The target is a carbon dioxide concentrating mechanism protein from Cyanophyceae, or possibly one domain of it.

Target sequence: MGAYSNVQDGAVIHGDPGQPTVLADYVTVGHRAVIHSAHIERGCLIGIGAIVLNGVRIGAGSTIGAGAVVTKDVPPQSLVLGIPGKVVRAVTETDVAEQIAHAQKYHQLALAHAGRGTTLGFEAHP

Starting nanobody, numbered sequentially like the target: DVQLVESGGGLVQAGGSLRLSCAASGFTISDSNTYWGRQAPGKGREWVSGIYADGGGTAYASSVKGRFTISRDNAKNTLYLQMNNLKPEDTALYYCVKQLGDDDYYNDNTYDGYYWGQGTQVTVSS

Predicted complex (target, then binder):
Amino acid sequence: MGAYSNVQDGAVIHGDPGQPTVLADYVTVGHRAVIHSAHIERGCLIGIGAIVLNGVRIGAGSTIGAGAVVTKDVPPQSLVLGIPGKVVRAVTETDVAEQIAHAQKYHQLALAHAGRGTTLGFEAHP
Amino acid sequence: DVQLVESGGGLVQAGGSLRLSCAASGFTISDSNTYWGRQAPGKGREWVSGIYADGGGTAYASSVKGRFTISRDNAKNTLYLQMNNLKPEDTALYYCVKQLGDDDYYNDNTYDGYYWGQGTQVTVSS
Repeated sequence: MGAYSNVQDGAVIHGDPGQPTVLADYVTVGHRAVIHSAHIERGCLIGIGAIVLNGVRIGAGSTIGAGAVVTKDVPPQSLVLGIPGKVVRAVTETDVAEQIAHAQKYHQLALAHAGRGTTLGFEAHP
Repeated sequence: DVQLVESGGGLVQAGGSLRLSCAASGFTISDSNTYWGRQAPGKGREWVSGIYADGGGTAYASSVKGRFTISRDNAKNTLYLQMNNLKPEDTALYYCVKQLGDDDYYNDNTYDGYYWGQGTQVTVSS
């Protein structure tokens, strides 16, 4: 799992032997999402309840919409919606930066709760 | 029928430039999500860049951002990839790619949601 990545409550991350799930830096995996033997590149947001099937590579800066089922590789900076998931448009550079910033904020909040960082509510904001 | 014909590849020294072209027929390029992908020897396919329908923007893999520029000429129904500051690791077979629509079914025995052309070779010598 890469730097500043976070996996929210109820998310299931699994990899078959020889086919591990890989999360790069600044990845957010939403509540109840399921990722199976997939590669999630830098700065991606995996929406609440989304499913990413084995063998899939999710390109950097992509957003997988809530509840989407991703069965095929996703190009970089792609917004994917639906069942089966389809790329509908680009994720803007601004939105990619916001996704990365939210991953950073989540990491700082986790450190504060563990007593290893700044106090809760006093964080570096992007 | 849908066809994607890539051209413009060749041998170039590191630091050099090439411009790839993809002549599209059988569909209107401005109405589709189209991409450049590549496959280096002994490696899997990877996405390079995308340009989206209806002003949906452009996207780039992190390894080429700032060096490559995707564009299209709607009047010529042609997709381009301007590649600058080429590196030996850019050596690959470069493919023009069309995302299949809801009613599109371009079956060459693949159901991956994308139609890939035959490719044009780019070789970057050190």

All structures and outcomes here are computed predictions that have not been tested experimentally.

Would the nanobody mutation Y35W, in CDR1, be a predicted gain or loss for binding to the target?

A gain. Tyr35 rests against the target's Pro75, and Trp35 keeps that contact. The broader indole ring plausibly covers the nonpolar proline ring better. The variant comes out ahead despite losing a hydrogen bond from the binder's Lys65 to the target's Gln77, so Y35W enters the parent sequence, the best design so far.

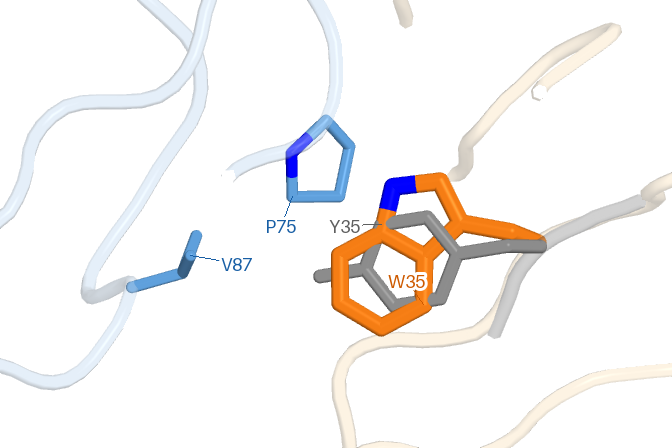
Y35W beside target Pro75 and Val87, with the old side chain in gray, the new one in orange and target residues in blue. The close-ups each come from a single predicted structure, whose polar contacts are dashed; the discussion ignores those that don't recur across predictions.

Is the T58L variant, altered in CDR2, predicted to bind less or more avidly than the parent sequence?

About equally avidly. Thr58 only grazes the target's Gln77 and Ala90, and leucine does the same. A more hydrophobic side chain probably has little to offer where it is hardly buried. Thr58 stays.

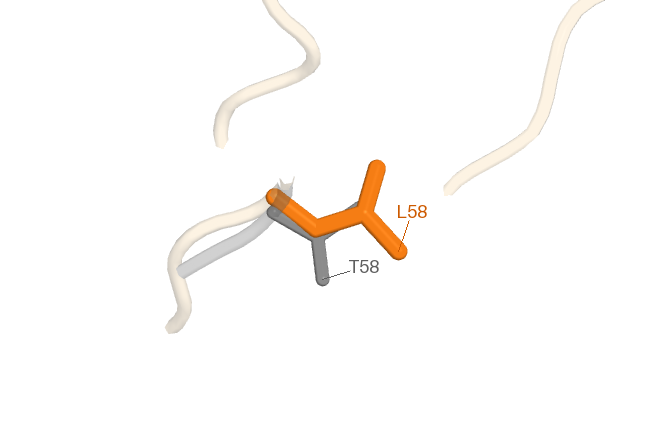
T58L, with no target residue close enough to be drawn.

Is predicted binding better, worse or the same with Y114T in CDR3?

Worse. In the parent sequence, Tyr114 forms a hydrogen bond with the backbone of the target's Asp73. With threonine, the nanobody cannot be placed reliably on the target. Threonine also carries a hydroxyl, but it is likely too short to reach the same partner, and it has no ring. Tyr114 is kept.

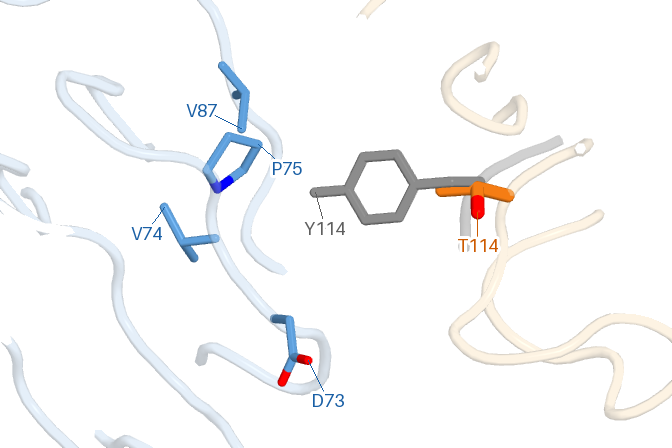
Y114T with target Asp73, Val74, Pro75 and Val87.

Would G113D, also in CDR3, be a gain or a loss for modelled binding?

Neither one. Gly113 just brushes the target's Lys72, whereas Asp113 lies against that lysine and forms a salt bridge with it. An exposed charge pair often yields little, because both partners give up contact with water, and that may apply here. The parent sequence keeps glycine.

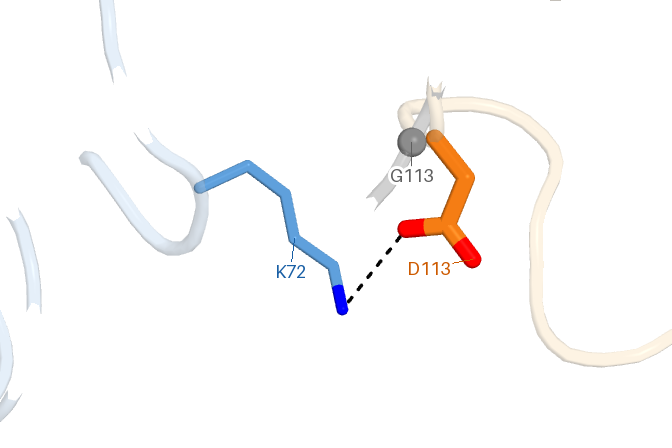
G113D next to target Lys72.

Should we expect the CDR2 variant G57Q to bind less or more avidly than the parent sequence?

About as avidly. Gly57 has no consistent contact with the target, while Gln57 reaches the target's Ala90. Touching so small a side chain may bury too little surface to matter. The mutation is not carried forward.

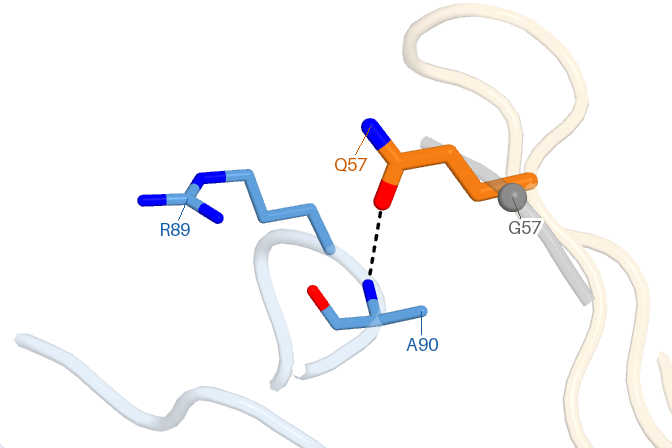
G57Q near target Arg89 and Ala90.

Is the N33R variant, changed in CDR1, better, worse or the same for predicted binding?

Far worse. Asn33 hydrogen-bonds to the backbone of Val87, in a strand of the target. With arginine, no trustworthy binding arrangement emerges. A backbone partner has little freedom to move, so a compact amide may fit where a long, charged side chain is difficult to accommodate. Asn33 remains.

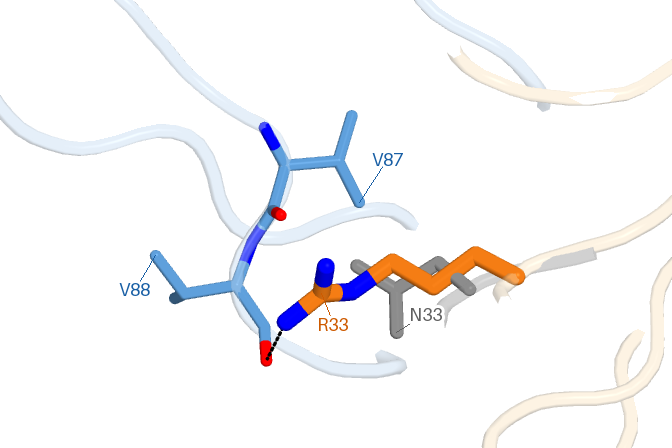
N33R with target Val87 and Val88.

Would N33D, at the same position, be a computed gain or loss for binding?

A large loss. The parent's hydrogen bond from Asn33 to the target's Val87 again gives way to an uncertain placement of the whole nanobody. Aspartate is almost the same size as asparagine, so bulk cannot explain this result. It lacks the amide's hydrogen bond donor and brings a negative charge, either of which could be unwelcome beside a backbone carbonyl. Asparagine is retained.

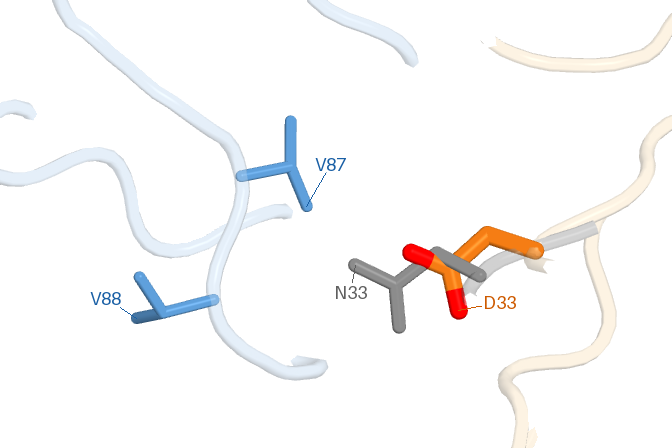
N33D with target Val87 and Val88.

Is the CDR3 variant L100P predicted to bind less or more avidly than the parent sequence?

More avidly. Leu100 makes only glancing contact with the target's Lys86, and Pro100 is just as marginal against Lys72. The larger changes lie elsewhere. The backbones of the binder's Asp104 and Tyr105 gain hydrogen bonds to the target's Lys72 and Thr71, respectively, and the binder's Lys65 settles against the target's Glu93. The binder's Gln99 loses its hydrogen bond to the target's Val87 backbone. Proline restricts the chain, so it may favor a loop shape that brings more of CDR3 onto the target. L100P joins the parent sequence.

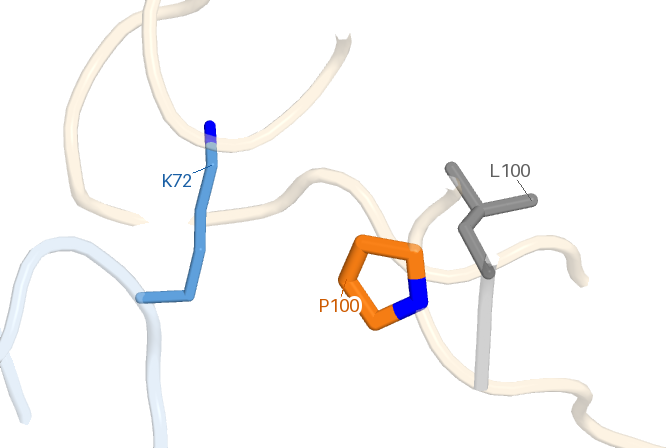
L100P near target Lys72.

Does Y105R, further along CDR3, make predicted binding better, worse or the same?

Worse. Tyr105 lies against the target's Lys72, Pro84 and Lys86, besides making its backbone bond to Thr71. Arg105 holds no lasting contact, perhaps because it gives up the ring and brings a positive charge toward two lysines. The binder's Asp104 also loses its bond to Lys72, and its Tyr106 leaves Pro84. Gln99 of the binder regains its bond to Val87, but that does not make up the difference. Tyr105 stays.

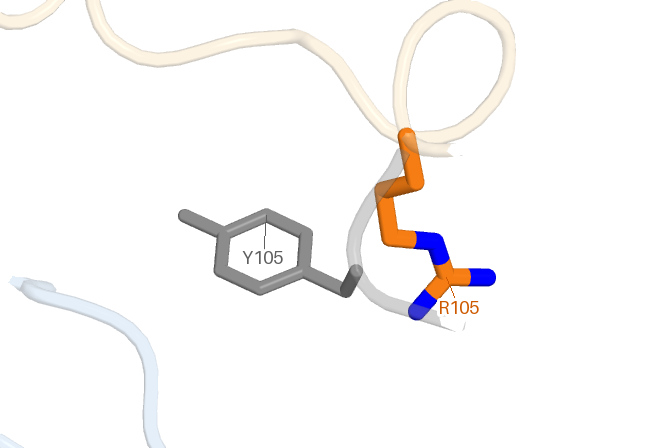
Y105R, with the old binder laid onto the new pose and no target residue close enough to be drawn.

Would A59T, in CDR2, be a gain or a loss for predicted binding?

A gain. Ala59 sits against the target's Gln77, as does the somewhat larger Thr59. New hydrogen bonds appear in CDR3, joining the binder's Thr110 backbone to the target's Lys72, and the binder's Tyr111 to the target's Asn54 and, backbone to backbone, Asp73. Threonine may adjust how the nanobody is seated, although its own contact does not explain these distant changes. A59T is carried forward.

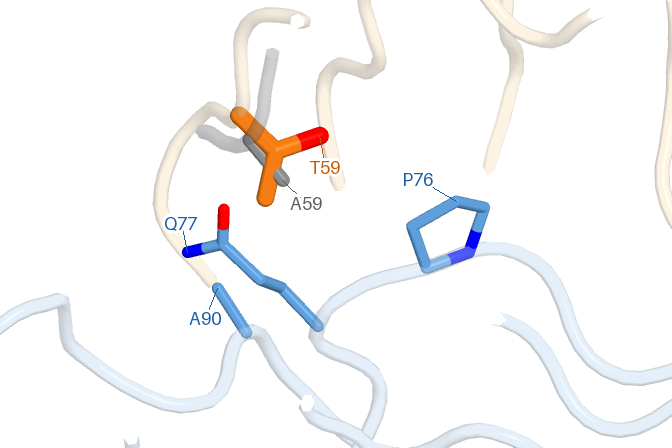
A59T with target Pro76, Gln77 and Ala90.

Is the CDR3 variant Y105D expected to bind less or more avidly than the parent sequence?

Less avidly. Asp105 forms a salt bridge with the target's Lys86, but gives up tyrosine's contacts with Thr71, Lys72 and Pro84. The binder's Asp104 and Thr110 lose their backbone bonds to Lys72, and its Tyr106 comes away from Pro84. In exchange, the binder's Gln99 bonds to and rests against the target's Val87, and its Asp112 meets the target's Asp73. Since both charges fare worse at position 105, the likely common cause is removal of a ring that holds this part of the loop on the target. Tyr105 is kept.

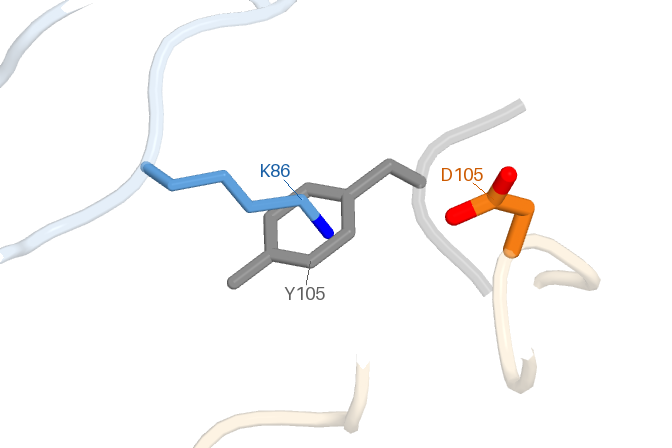
Y105D and target Lys86, with the old binder laid onto the new pose.

Is the Y52F variant, altered in CDR2, predicted to be better, worse or the same at binding?

Better. Tyr52 hydrogen-bonds to the target's Ser78 and lies across Val87, Arg89 and Ala90. Phenylalanine gives up the hydrogen bond but keeps the other contacts, and the binder's Gln99 recovers its bond to the Val87 backbone. The ring seems to be what counts, and the hydroxyl may not repay the cost of being taken out of water. Y52F becomes part of the parent sequence.

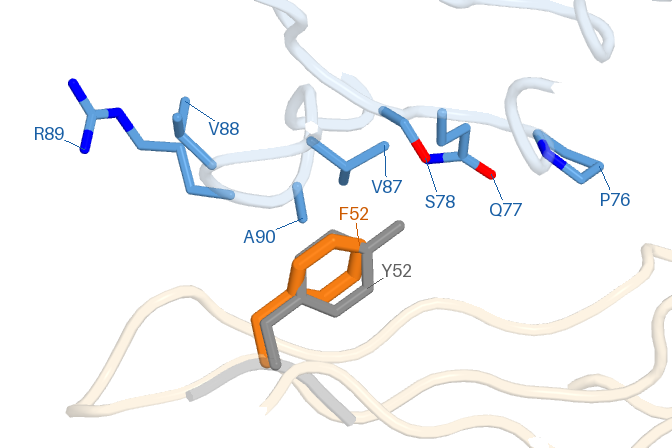
Y52F with nearby target residues, including Ser78, Val87, Arg89 and Ala90.

Would Y114R, in CDR3, be a modelled gain or loss for binding?

A large loss. Tyr114 now rests against the target's Asp73 and Pro75 as well as bonding to the Asp73 backbone. Arginine might seem a natural partner for an aspartate, yet Arg114 makes no stable contact. Together with Y114T, this suggests that the site prefers a flat ring carrying a well-placed hydrogen bond donor. Tyr114 remains.

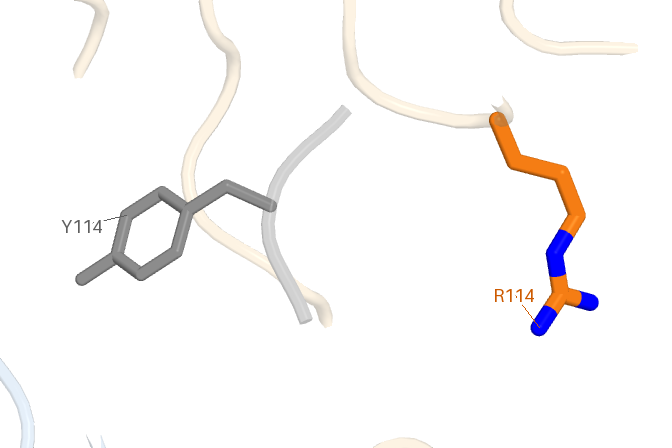
Y114R, with the old binder laid onto the new pose and no target residue near enough to be shown.

Placed in the current parent sequence, is N33R predicted to make the nanobody bind less or more avidly?

Less avidly, though the drop is smaller than before. This time Arg33 preserves the hydrogen bond that Asn33 makes to the target's Val87 backbone. The binder's Thr59 gains a contact with the target's Ala90, but its Gln99 loses the bond to Val87. The improved interface may hold the nanobody in place while the longer side chain disturbs its neighbors. Supplying a donor is apparently not enough, and Asn33 stays.

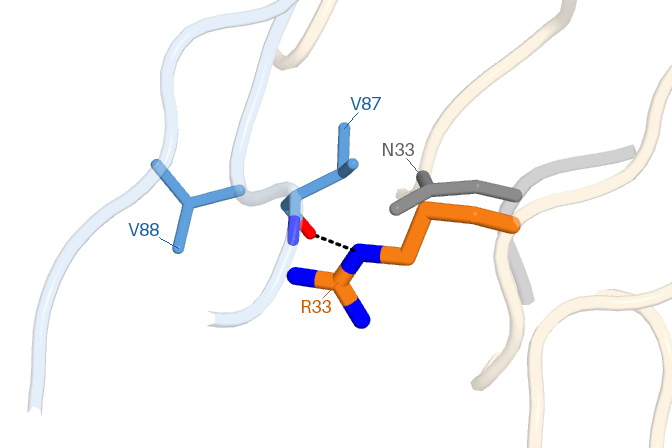
N33R in the current parent sequence, with target Val87 and Val88.

Is predicted binding better, worse or the same with D54E in CDR2?

About the same. Neither Asp54 nor Glu54 engages the target consistently, and the charge is unchanged. The binder's Gln99 loses its bond to the target's Val87 with no clear penalty, which suggests that this bond is dispensable. The mutation is set aside.

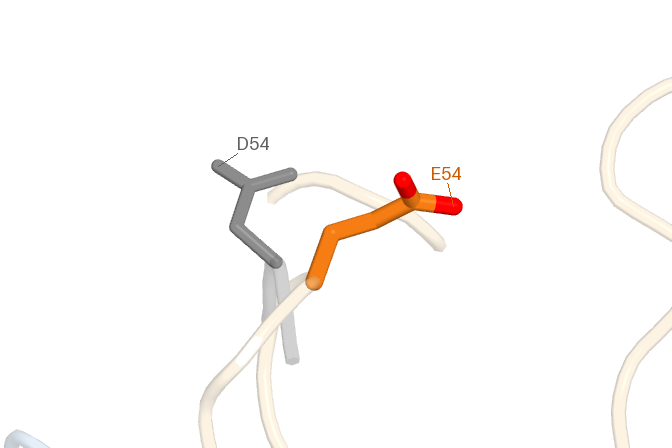
D54E, with no target residue close enough to be drawn.

Would N33W, in CDR1, be a gain or a loss for computed binding?

A large loss. With tryptophan replacing Asn33 and its hydrogen bond to the target's Val87 backbone, the complex has no dependable predicted arrangement. The rigid, bulky indole probably cannot fit this spot. Considered alongside arginine and aspartate, it points to a need for a small, neutral, polar side chain. Asn33 is retained.

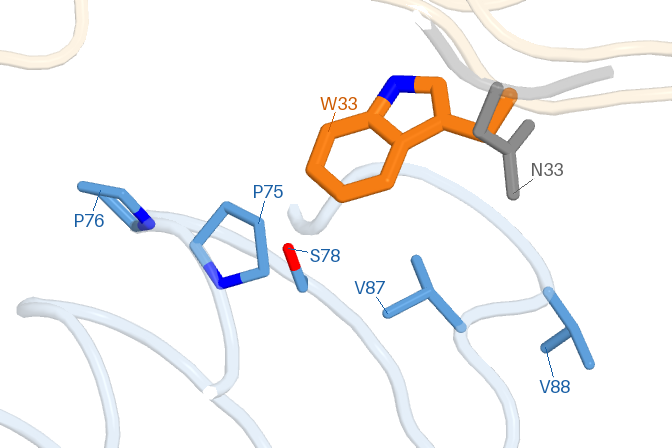
N33W with target Pro75, Pro76, Ser78, Val87 and Val88.

Is the CDR3 variant G101D predicted to bind less or more avidly than the parent sequence?

About equally avidly. Neither Gly101 nor Asp101 keeps up a contact with the target, so the added charge probably stays in water. The bond from the binder's Gln99 to the target's Val87 disappears, again without a clear cost. Gly101 stays.

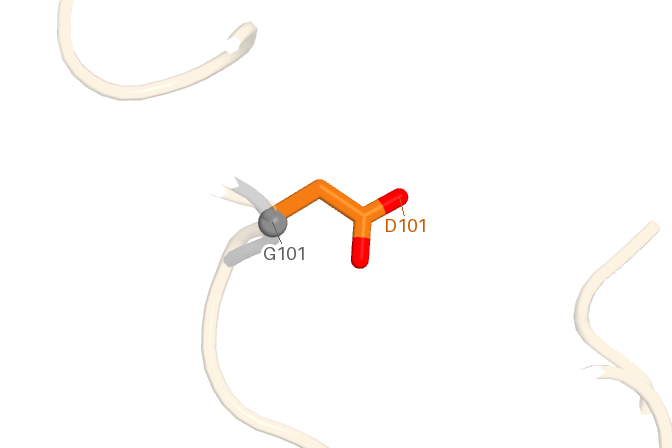
G101D, with no target residue close enough to be drawn.

The best design overall carries Y35W, Y52F, A59T and L100P. It is predicted to bind far better than the starting nanobody, with moderate confidence in the modelled interface.

Final sequence: DVQLVESGGGLVQAGGSLRLSCAASGFTISDSNTWWGRQAPGKGREWVSGIFADGGGTTYASSVKGRFTISRDNAKNTLYLQMNNLKPEDTALYYCVKQPGDDDYYNDNTYDGYYWGQGTQVTVSS

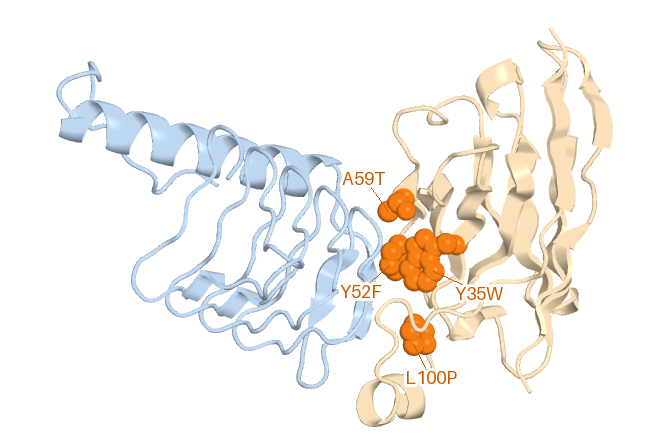
The whole final complex, with the target in pale blue, the binder in pale orange and the side chains that differ from the start as orange spheres.

The predictions favor a binder that lays aromatic rings over the target's prolines and strand surface. The binder's Trp35 covers Pro75, its framework Trp47 meets Pro75 and Pro76, and its Phe52 spans Val87, Arg89 and Ala90 without needing a hydroxyl. Tyrosine is preferred at binder position 105, against the target's Lys72, Pro84 and Lys86, and at position 114, against Asp73 and Pro75.

Among polar contacts, the clearest preference is for the small, neutral Asn33 bonded to the target's Val87 backbone. The binder's Gly56 adds a backbone bond to Ala90, and salt bridges join its Lys65 and Asp102 to the target's Glu93 and Lys86, although no variant tests these directly. Threonine at binder position 59, against the target's Gln77, and proline at position 100 both appear to help CDR3 settle around the target's Lys72.

The predictions weigh against bulk or charge at binder position 33, and against trading Tyr105 or Tyr114 for a short or charged residue, even when a salt bridge results. The mutations tried at peripheral binder positions 54, 57, 58, 101 and 113 bring no clear predicted benefit, including those that add a contact.